Interviewer: The target is lipoprotein NlpI from Methanoregulaceae archaeon PtaU1.Bin059.

Its sequence, possibly a single domain, is: MTFCEECGASLQPGQKFCEQCGKQVAQGGPLDPGVPSANPDQAECWFEIGLERDERMDYSGAVEAYEKALSLRDDFYEALFNRGYDLILLNDYAGAEESLGRAITLQPDDAHALKYRALALHELGREDEAKELMERAKCLKPGI

The starting minibinder is: MTPAERLREIIEAYRSGELSREEAKELSKELIREHPEYFDEHEDEIFEELYPWYAALKSYASR

Predicted structure:
Amino acid sequence: MTFCEECGASLQPGQKFCEQCGKQVAQGGPLDPGVPSANPDQAECWFEIGLERDERMDYSGAVEAYEKALSLRDDFYEALFNRGYDLILLNDYAGAEESLGRAITLQPDDAHALKYRALALHELGREDEAKELMERAKCLKPGI
Amino acid sequence: MTPAERLREIIEAYRSGELSREEAKELSKELIREHPEYFDEHEDEIFEELYPWYAALKSYASR
Repeated sequence: MTFCEECGASLQPGQKFCEQCGKQVAQGGPLDPGVPSANPDQAECWFEIGLERDERMDYSGAVEAYEKALSLRDDFYEALFNRGYDLILLNDYAGAEESLGRAITLQPDDAHALKYRALALHELGREDEAKELMERAKCLKPGI
Repeated sequence: MTPAERLREIIEAYRSGELSREEAKELSKELIREHPEYFDEHEDEIFEELYPWYAALKSYASR
């Protein structure tokens, strides 16, 4: 079974167009004949779909795409970061704090992830936690 | 060409498939390391202009 590189939807054998997004489907590679497998790039496909949705300011649709990428690869830093940032734009500060917290466990020295998690914590009224993370961010990037 | 314009070129090369994501990350990291004062001064503008692609690369751009 193959997956649409535009939206990550599963495709039937021989399907020419993705019924989810309408894009033309590249026919399978060498791994499709005789090997039942998920496309190893499926999480990357969902991530790219998220980027495209962000470009048209469809932040809730982008969050859905990043969540699908994370369901396939739960340590996908860039999906966690972008999901968290979009959730801030959607005023879902609890979701943002959770997503950025997961990103920070993967890359503890990302000053921007710390900054945006601190912003989400501040909006939640968790000021001591926000201050601690912002101080860490400033130690890593003093101009932040 | 400004450092932000050079970063935009890296992002476009990544989007077109000319660069892999790892290649784009390394080039972005090196660019930002070479111009730390520029990126410190212009970071908010860069985020707004090039989001989400800058955010996709930013774990390397913040250094």

Designer: All structures and binding effects discussed here are computed predictions, not laboratory measurements.

Interviewer: The first round puts asparagine in place of Ala55, in the binder's fourth helix. What happens?

Designer: Ala55 rests against target Phe81. With asparagine, the design is more likely to bind, by the model. Asn55 keeps that contact and adds a hydrogen bond to target Asn82, which may explain the gain. This becomes the parent sequence, the best so far and the basis for the next mutation.

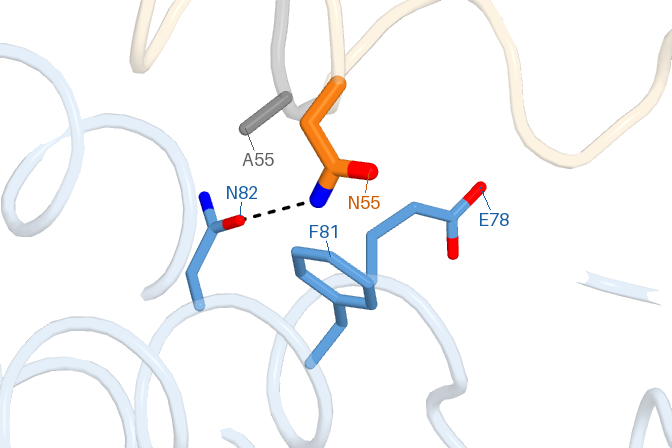
Asparagine (orange) in place of binder Ala55 (gray), with target Glu78, Phe81 and Asn82 in blue. Only one of the repeated predictions is pictured each time, with dashes for its possible hydrogen bonds; the discussion ignores those that don't recur across predictions.

Interviewer: What about tryptophan in place of Phe39, in the binder's third helix?

Designer: Phe39 only grazes target Lys141. The model finds this variant less likely to bind, so phenylalanine stays. Tryptophan makes no lasting target contact, while binder Arg21 trades its contacts with target Glu44, Phe47 and Glu78 for a salt bridge to target Glu48. The larger ring may shift how the binder sits.

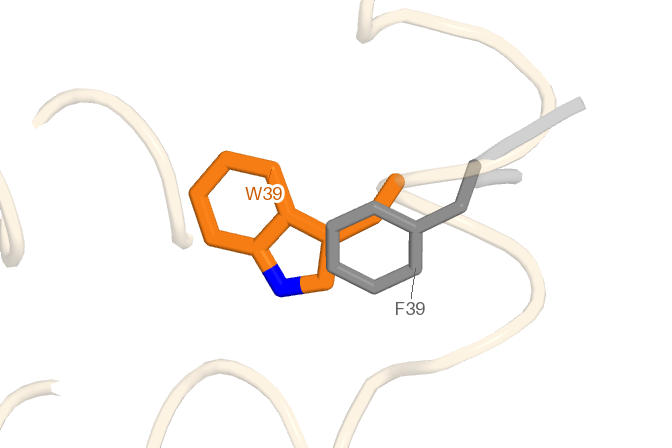
Tryptophan in place of binder Phe39, with no target residue near enough to draw.

Interviewer: And phenylalanine in place of Ala56, in the binder's fourth helix?

Designer: Ala56 nestles against target Phe47 and Leu51. Binding is predicted to be less likely, and the parent sequence stands. The ring reaches the same two residues, but binder Arg21 and Lys25 lose their salt bridges to target Glu78. This spot probably has room only for something small.

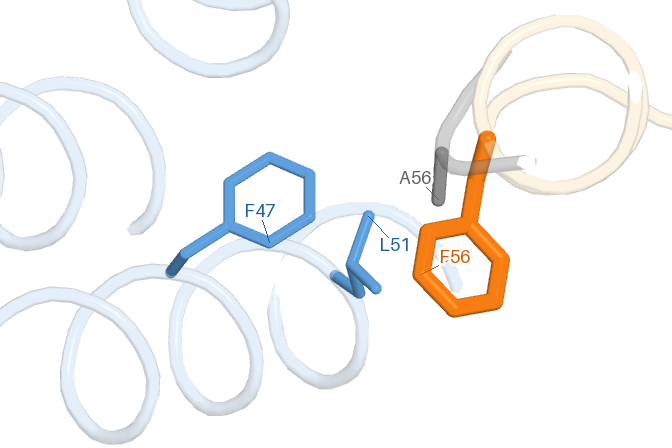
Phenylalanine in place of binder Ala56, beside target Phe47 and Leu51.

Interviewer: Next is leucine in place of Glu48, in the binder's third helix.

Designer: That glutamate hydrogen-bonds to target Tyr116. By the model, the leucine version is more likely to bind, and it becomes the parent sequence. Leu48 merely brushes target Tyr85 and Tyr116, and binder Lys58 loses a hydrogen bond to target His112, so the contacts don't explain the gain.

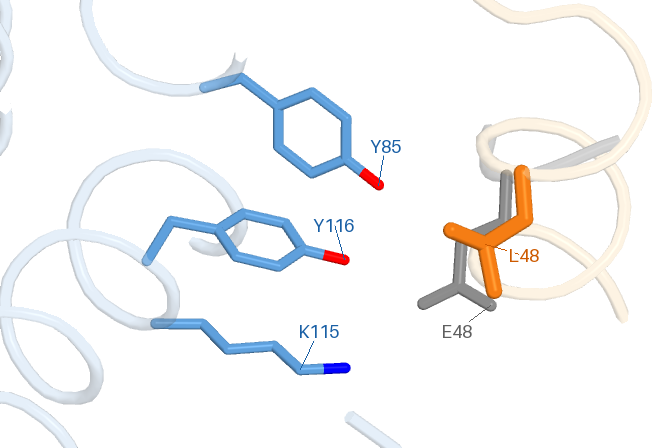
Leucine in place of binder Glu48, with target Tyr85, Lys115 and Tyr116.

Interviewer: What does phenylalanine do in place of Tyr51, in the loop before the binder's fourth helix?

Designer: Tyr51 lies against target Asp54, Asn82 and Tyr85, and hydrogen-bonds to Asp54, Asp86 and the backbone of Asn82. The variant is modelled as less likely to bind and is set aside. The ring keeps its packing, but those bonds vanish with the hydroxyl. Binder Asp40 also loses target Lys141, and binder Tyr60 loses target Asp110, so the cost may lie partly in these distant changes.

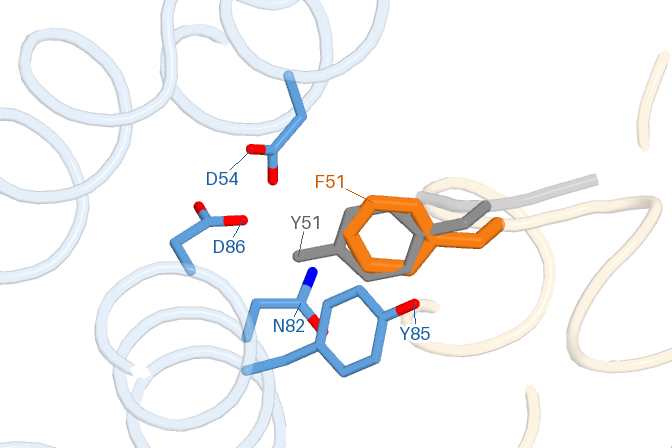
Phenylalanine in place of binder Tyr51, among target Asp54, Asn82, Tyr85 and Asp86.

Interviewer: How about leucine in place of Tyr60, in the binder's tail?

Designer: Tyr60 sits against target Tyr77, Gln107 and Asp110. This design is far less likely to bind, by the model, so tyrosine remains. Leucine finds no stable contact, and binder Trp53 loses its hydrogen bond to target Glu55. The broad aromatic side chain probably spans a surface that leucine cannot.

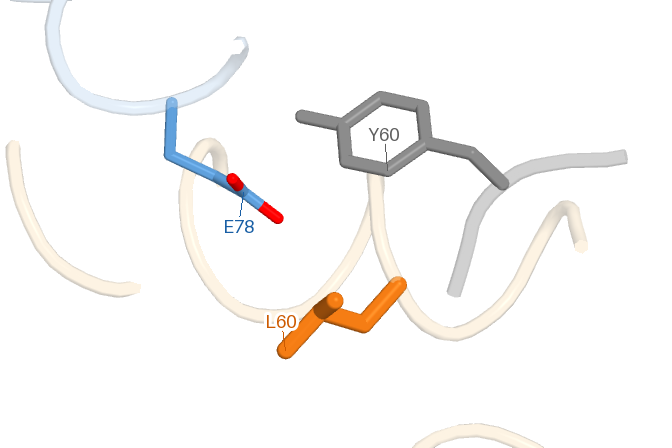
Leucine in place of binder Tyr60, near target Glu78, with the old binder laid onto the new pose.

Interviewer: And arginine in place of Glu43, in the binder's third helix?

Designer: Glu43 leans on target His112 and Lys141, forming a salt bridge with the lysine. The prediction makes binding far less likely, and the mutation is dropped. The model cannot place the binder reliably, so there are no new contacts to trust. A positive charge probably suits the neighbourhood of that lysine poorly.

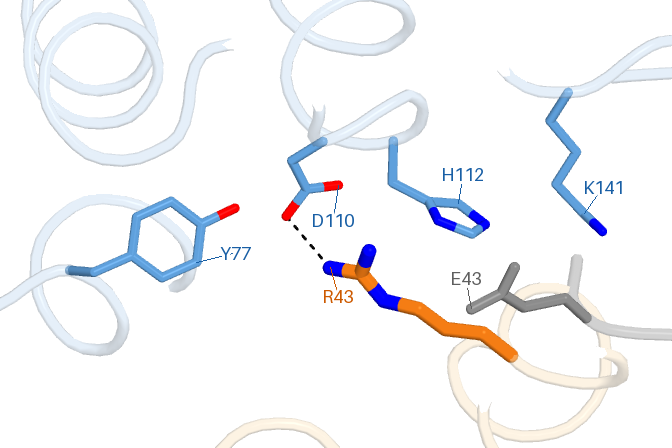
Arginine in place of binder Glu43, with target Tyr77, Asp110, His112 and Lys141.

Interviewer: Now the binder takes serine in place of Glu43, methionine in place of Phe47, phenylalanine in place of Tyr51 and glutamate in place of Ala56.

Designer: Binder Phe47, in the third helix, sits among target Phe81, Tyr85, His112 and Tyr116. Glu43 pairs with target Lys141, Tyr51 bonds to target Asp54 and Asp86, and Ala56 meets target Phe47 and Leu51. The combination is far less likely to bind, by the model, and is discarded. Its placement is uncertain. Losing a salt bridge, removing an aromatic ring or pushing charge against a hydrophobic patch could each hurt, but none is isolated here.

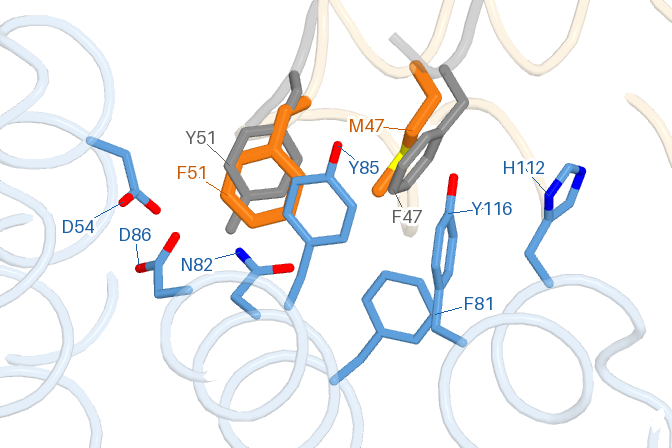
Phenylalanine in place of binder Tyr51 and methionine in place of binder Phe47, with target residues including Phe81, Tyr85 and Tyr116.

Interviewer: What if the binder has tyrosine in place of Arg15, glutamate in place of Asp40, phenylalanine in place of Tyr60 and valine in place of Ala61?

Designer: Arg15, in the first helix, forms a salt bridge with target Glu55, as Asp40, in the third, does with target Lys141. Tyr60 covers target Tyr77, Gln107 and Asp110, and Ala61 skims that glutamine. The model rates binding far less likely, so the parent sequence is unchanged. No dependable arrangement emerges, and the blame cannot be divided among the mutations.

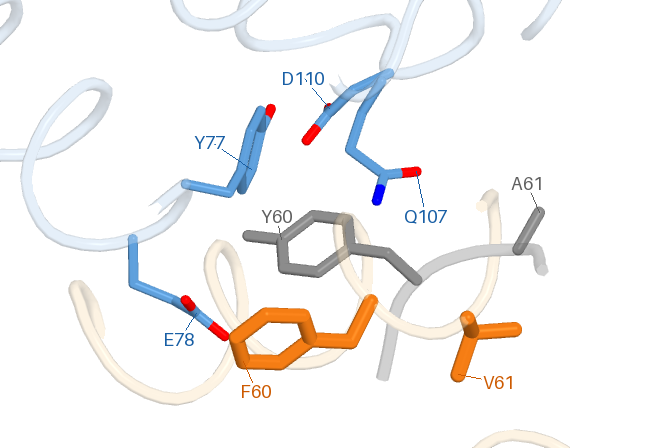
Phenylalanine in place of binder Tyr60 and valine in place of Ala61, laid onto the earlier pose beside target Tyr77, Glu78, Gln107 and Asp110.

Interviewer: What about glutamate in place of Arg63, at the binder's C-terminus?

Designer: Arg63 has only a glancing contact with target Leu106. The mutant is more likely to bind, by the model, and becomes the parent sequence. Glu63 lies near target Glu78, where like charges should repel, but binder Ser62 gains a hydrogen bond to target Gln107. The benefit may come from the tail settling differently.

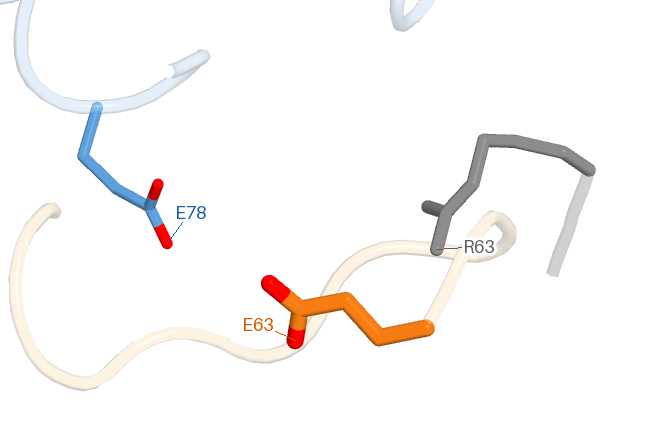
Glutamate in place of binder Arg63, near target Glu78, with the old binder laid onto the new pose.

Interviewer: This round gives the binder tyrosine in place of Leu48, phenylalanine in place of Tyr51, tyrosine in place of Ala56 and arginine in place of Glu63.

Designer: Leu48 brushes target Tyr85 and Tyr116, Tyr51 bonds to target Asp54 and Asp86, Ala56 meets target Phe47 and Leu51, and Glu63 neighbours target Glu78. Binding comes out far less likely in the model, and nothing is kept. Phe51 lacks the hydroxyl's bonds, though Tyr56 hydrogen-bonds to target Glu48 and Arg63 pairs with target Glu78. Binder Tyr14 loses its packing against target Glu48 and Leu51. Crowding at position 56 is plausible, but cannot be separated from the other changes.

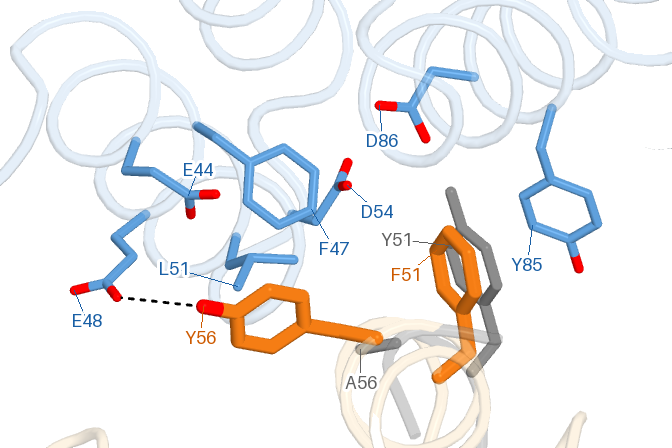
Phenylalanine in place of binder Tyr51 and tyrosine in place of Ala56, with target residues including Phe47, Glu48, Leu51 and Asp54.

Interviewer: And a binder with lysine in place of Arg8, glutamate in place of Asp40, aspartate in place of Glu43 and arginine in place of Pro52?

Designer: Arg8, in the first helix, has no lasting target contact. Asp40 and Glu43 both pair with target Lys141, and Pro52 starts the fourth helix against target Leu51 and Asp54. This variant is computed to be far less likely to bind and is dropped. Its position on the target is unresolved. Altered reach of the acids or arginine's bulk could be responsible.

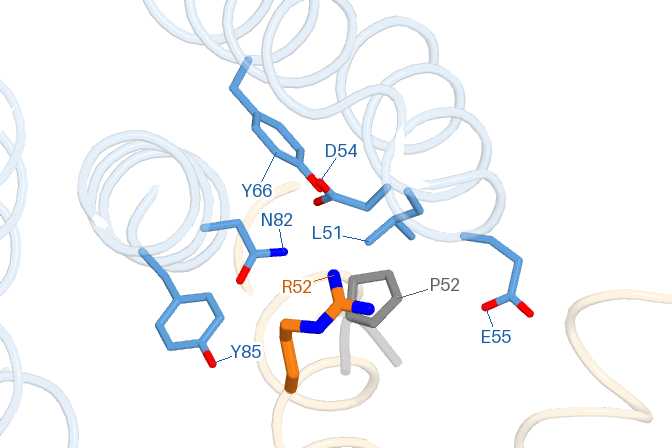
Arginine in place of binder Pro52, laid onto the earlier pose, with target residues including Leu51, Asp54 and Glu55.

Interviewer: What comes of leucine in place of Trp53, in the binder's fourth helix?

Designer: Trp53 lies across target Leu51, Glu52 and Glu55, hydrogen-bonding to the last. By the model, leucine leaves the design far less likely to bind, so tryptophan stays. Leu53 touches only target Glu55, and binder Tyr14 and Arg15 lose packing too. The indole probably matters for both its breadth and its hydrogen-bond donor.

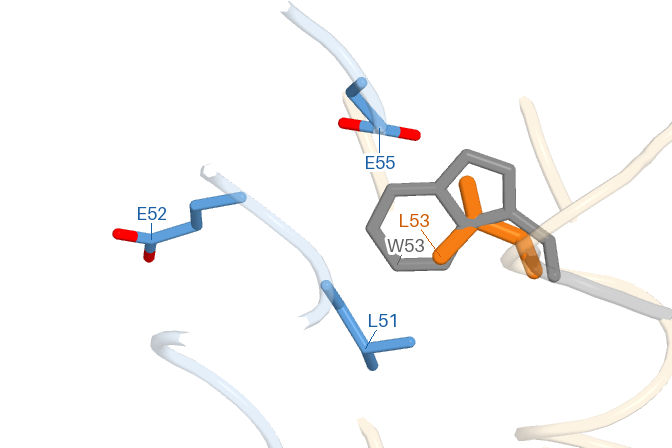
Leucine in place of binder Trp53, beside target Leu51, Glu52 and Glu55.

Interviewer: And phenylalanine in place of Lys58, in the binder's tail?

Designer: Lys58 makes a salt bridge with target Asp110. The design is less likely to bind, the model says, and lysine is retained. Phenylalanine finds no steady partner, and binder Ser62 loses its bond to target Gln107. The charge pair may help hold the tail down.

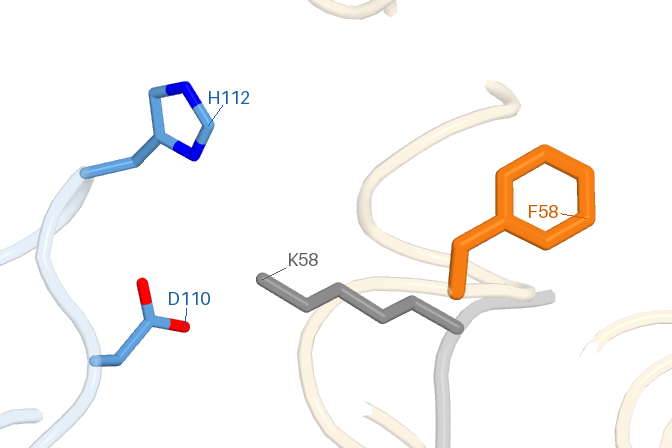
Phenylalanine in place of binder Lys58, with target Asp110 and His112.

Interviewer: How does phenylalanine in place of binder Tyr51 fare alone, now that the parent sequence carries Glu63?

Designer: Tyr51 still hydrogen-bonds to target Asp54, Asp86 and the Asn82 backbone. The variant is about as likely to bind, by the model, and the parent sequence stays. Phe51 rests against target Asp54 and Tyr85, this time without losses elsewhere. The hydroxyl's value seems to depend on the surrounding sequence.

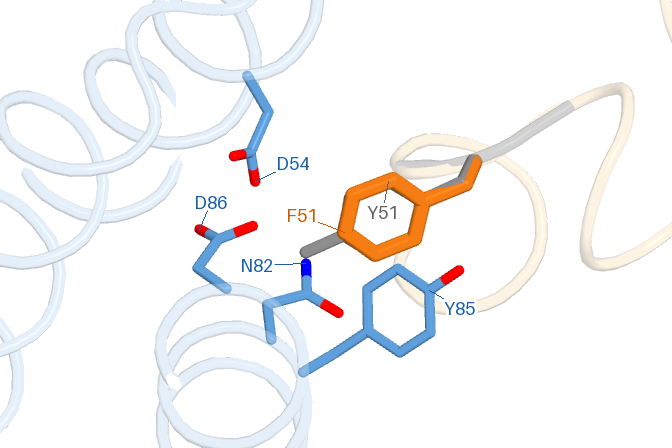
Phenylalanine in place of binder Tyr51, with target Asp54, Asn82, Tyr85 and Asp86.

Interviewer: What about leucine in place of binder Glu43?

Designer: Glu43 contacts target His112 and pairs with target Lys141. Binding is predicted to be far less likely, so glutamate remains. The model settles on no reliable complex. Since a neutral residue fares badly here, as a positive one does, the negative charge itself probably matters.

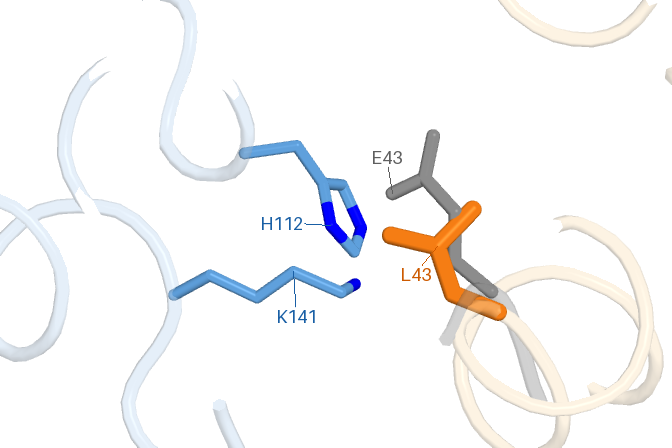
Leucine in place of binder Glu43, with target His112 and Lys141.

Interviewer: And serine in place of binder Asn55?

Designer: Asn55 touches target Phe81 and hydrogen-bonds to target Asn82. Serine makes binding less likely in the model and is not adopted. It keeps both interactions, so local contacts don't explain the drop. The shorter side chain may shift the binder, since Arg15 loses packing against target Glu55 and Ser62 its bond to target Gln107.

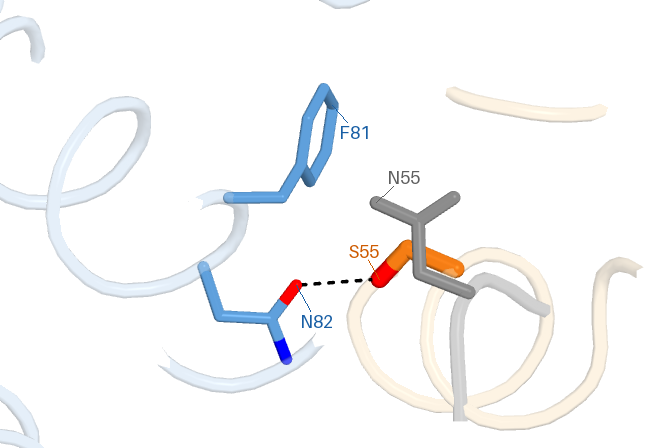
Serine in place of binder Asn55, beside target Phe81 and Asn82.

Interviewer: Now the binder takes glutamate in place of Arg33, glutamate in place of Leu48, phenylalanine in place of Tyr51 and asparagine in place of Ser62.

Designer: Arg33, in the second helix, has no stable target contact, and Leu48 grazes target Tyr85 and Tyr116. Tyr51 bonds to target Asp54, Asn82 and Asp86, and Ser62 to target Gln107. This design is more likely to bind, by the model, and all four mutations are kept. Glu33 still has no target partner, Glu48 regains its bond to target Tyr116, and Phe51 keeps the ring's packing. Asn62 lies against target Gln107, bonds to it through its own backbone, and also bonds to the backbone of target Leu106. A better-anchored tail may help, but no single mutation can take the credit.

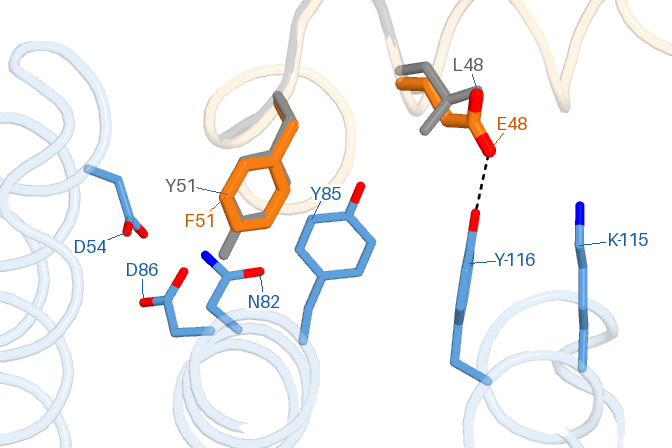
Phenylalanine in place of binder Tyr51 and glutamate in place of Leu48, with target residues including Asp54, Tyr85 and Tyr116.

Interviewer: Which design is best overall?

Designer: That last one, which the model finds far more likely to bind than the start. It differs by Glu33, Phe51, Asn55, Asn62 and Glu63.

Its sequence is: MTPAERLREIIEAYRSGELSREEAKELSKELIEEHPEYFDEHEDEIFEELFPWYNALKSYANE

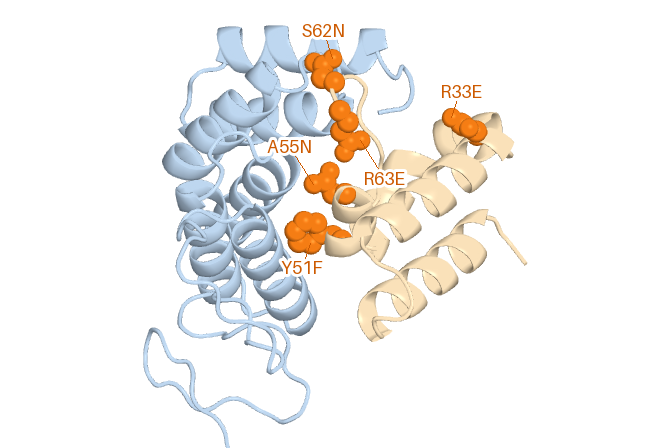
The whole final complex, with the target pale blue, the binder pale orange and side chains that differ from the start as orange spheres.

Interviewer: So what does this target want from a binder?

Designer: The predictions most strongly favor keeping binder Glu43 beside target His112 and Lys141, Trp53 across target Leu51, Glu52 and Glu55, and Tyr60 against target Tyr77, Gln107 and Asp110. They also favor asparagine at 55 for target Asn82, a small residue at 56 against target Phe47 and Leu51, and lysine at 58 for target Asp110. Binder Phe47 occupies the target's aromatic patch, though it is never mutated alone.

Binder position 51 can carry tyrosine or phenylalanine depending on context, and 48 can carry leucine or glutamate. The favored tail ends in glutamate and hydrogen-bonds to target Gln107. The predictions argue against removing the acid at 43, swapping the rings at 53 or 60 for leucine, and adding bulk at 39 or 56.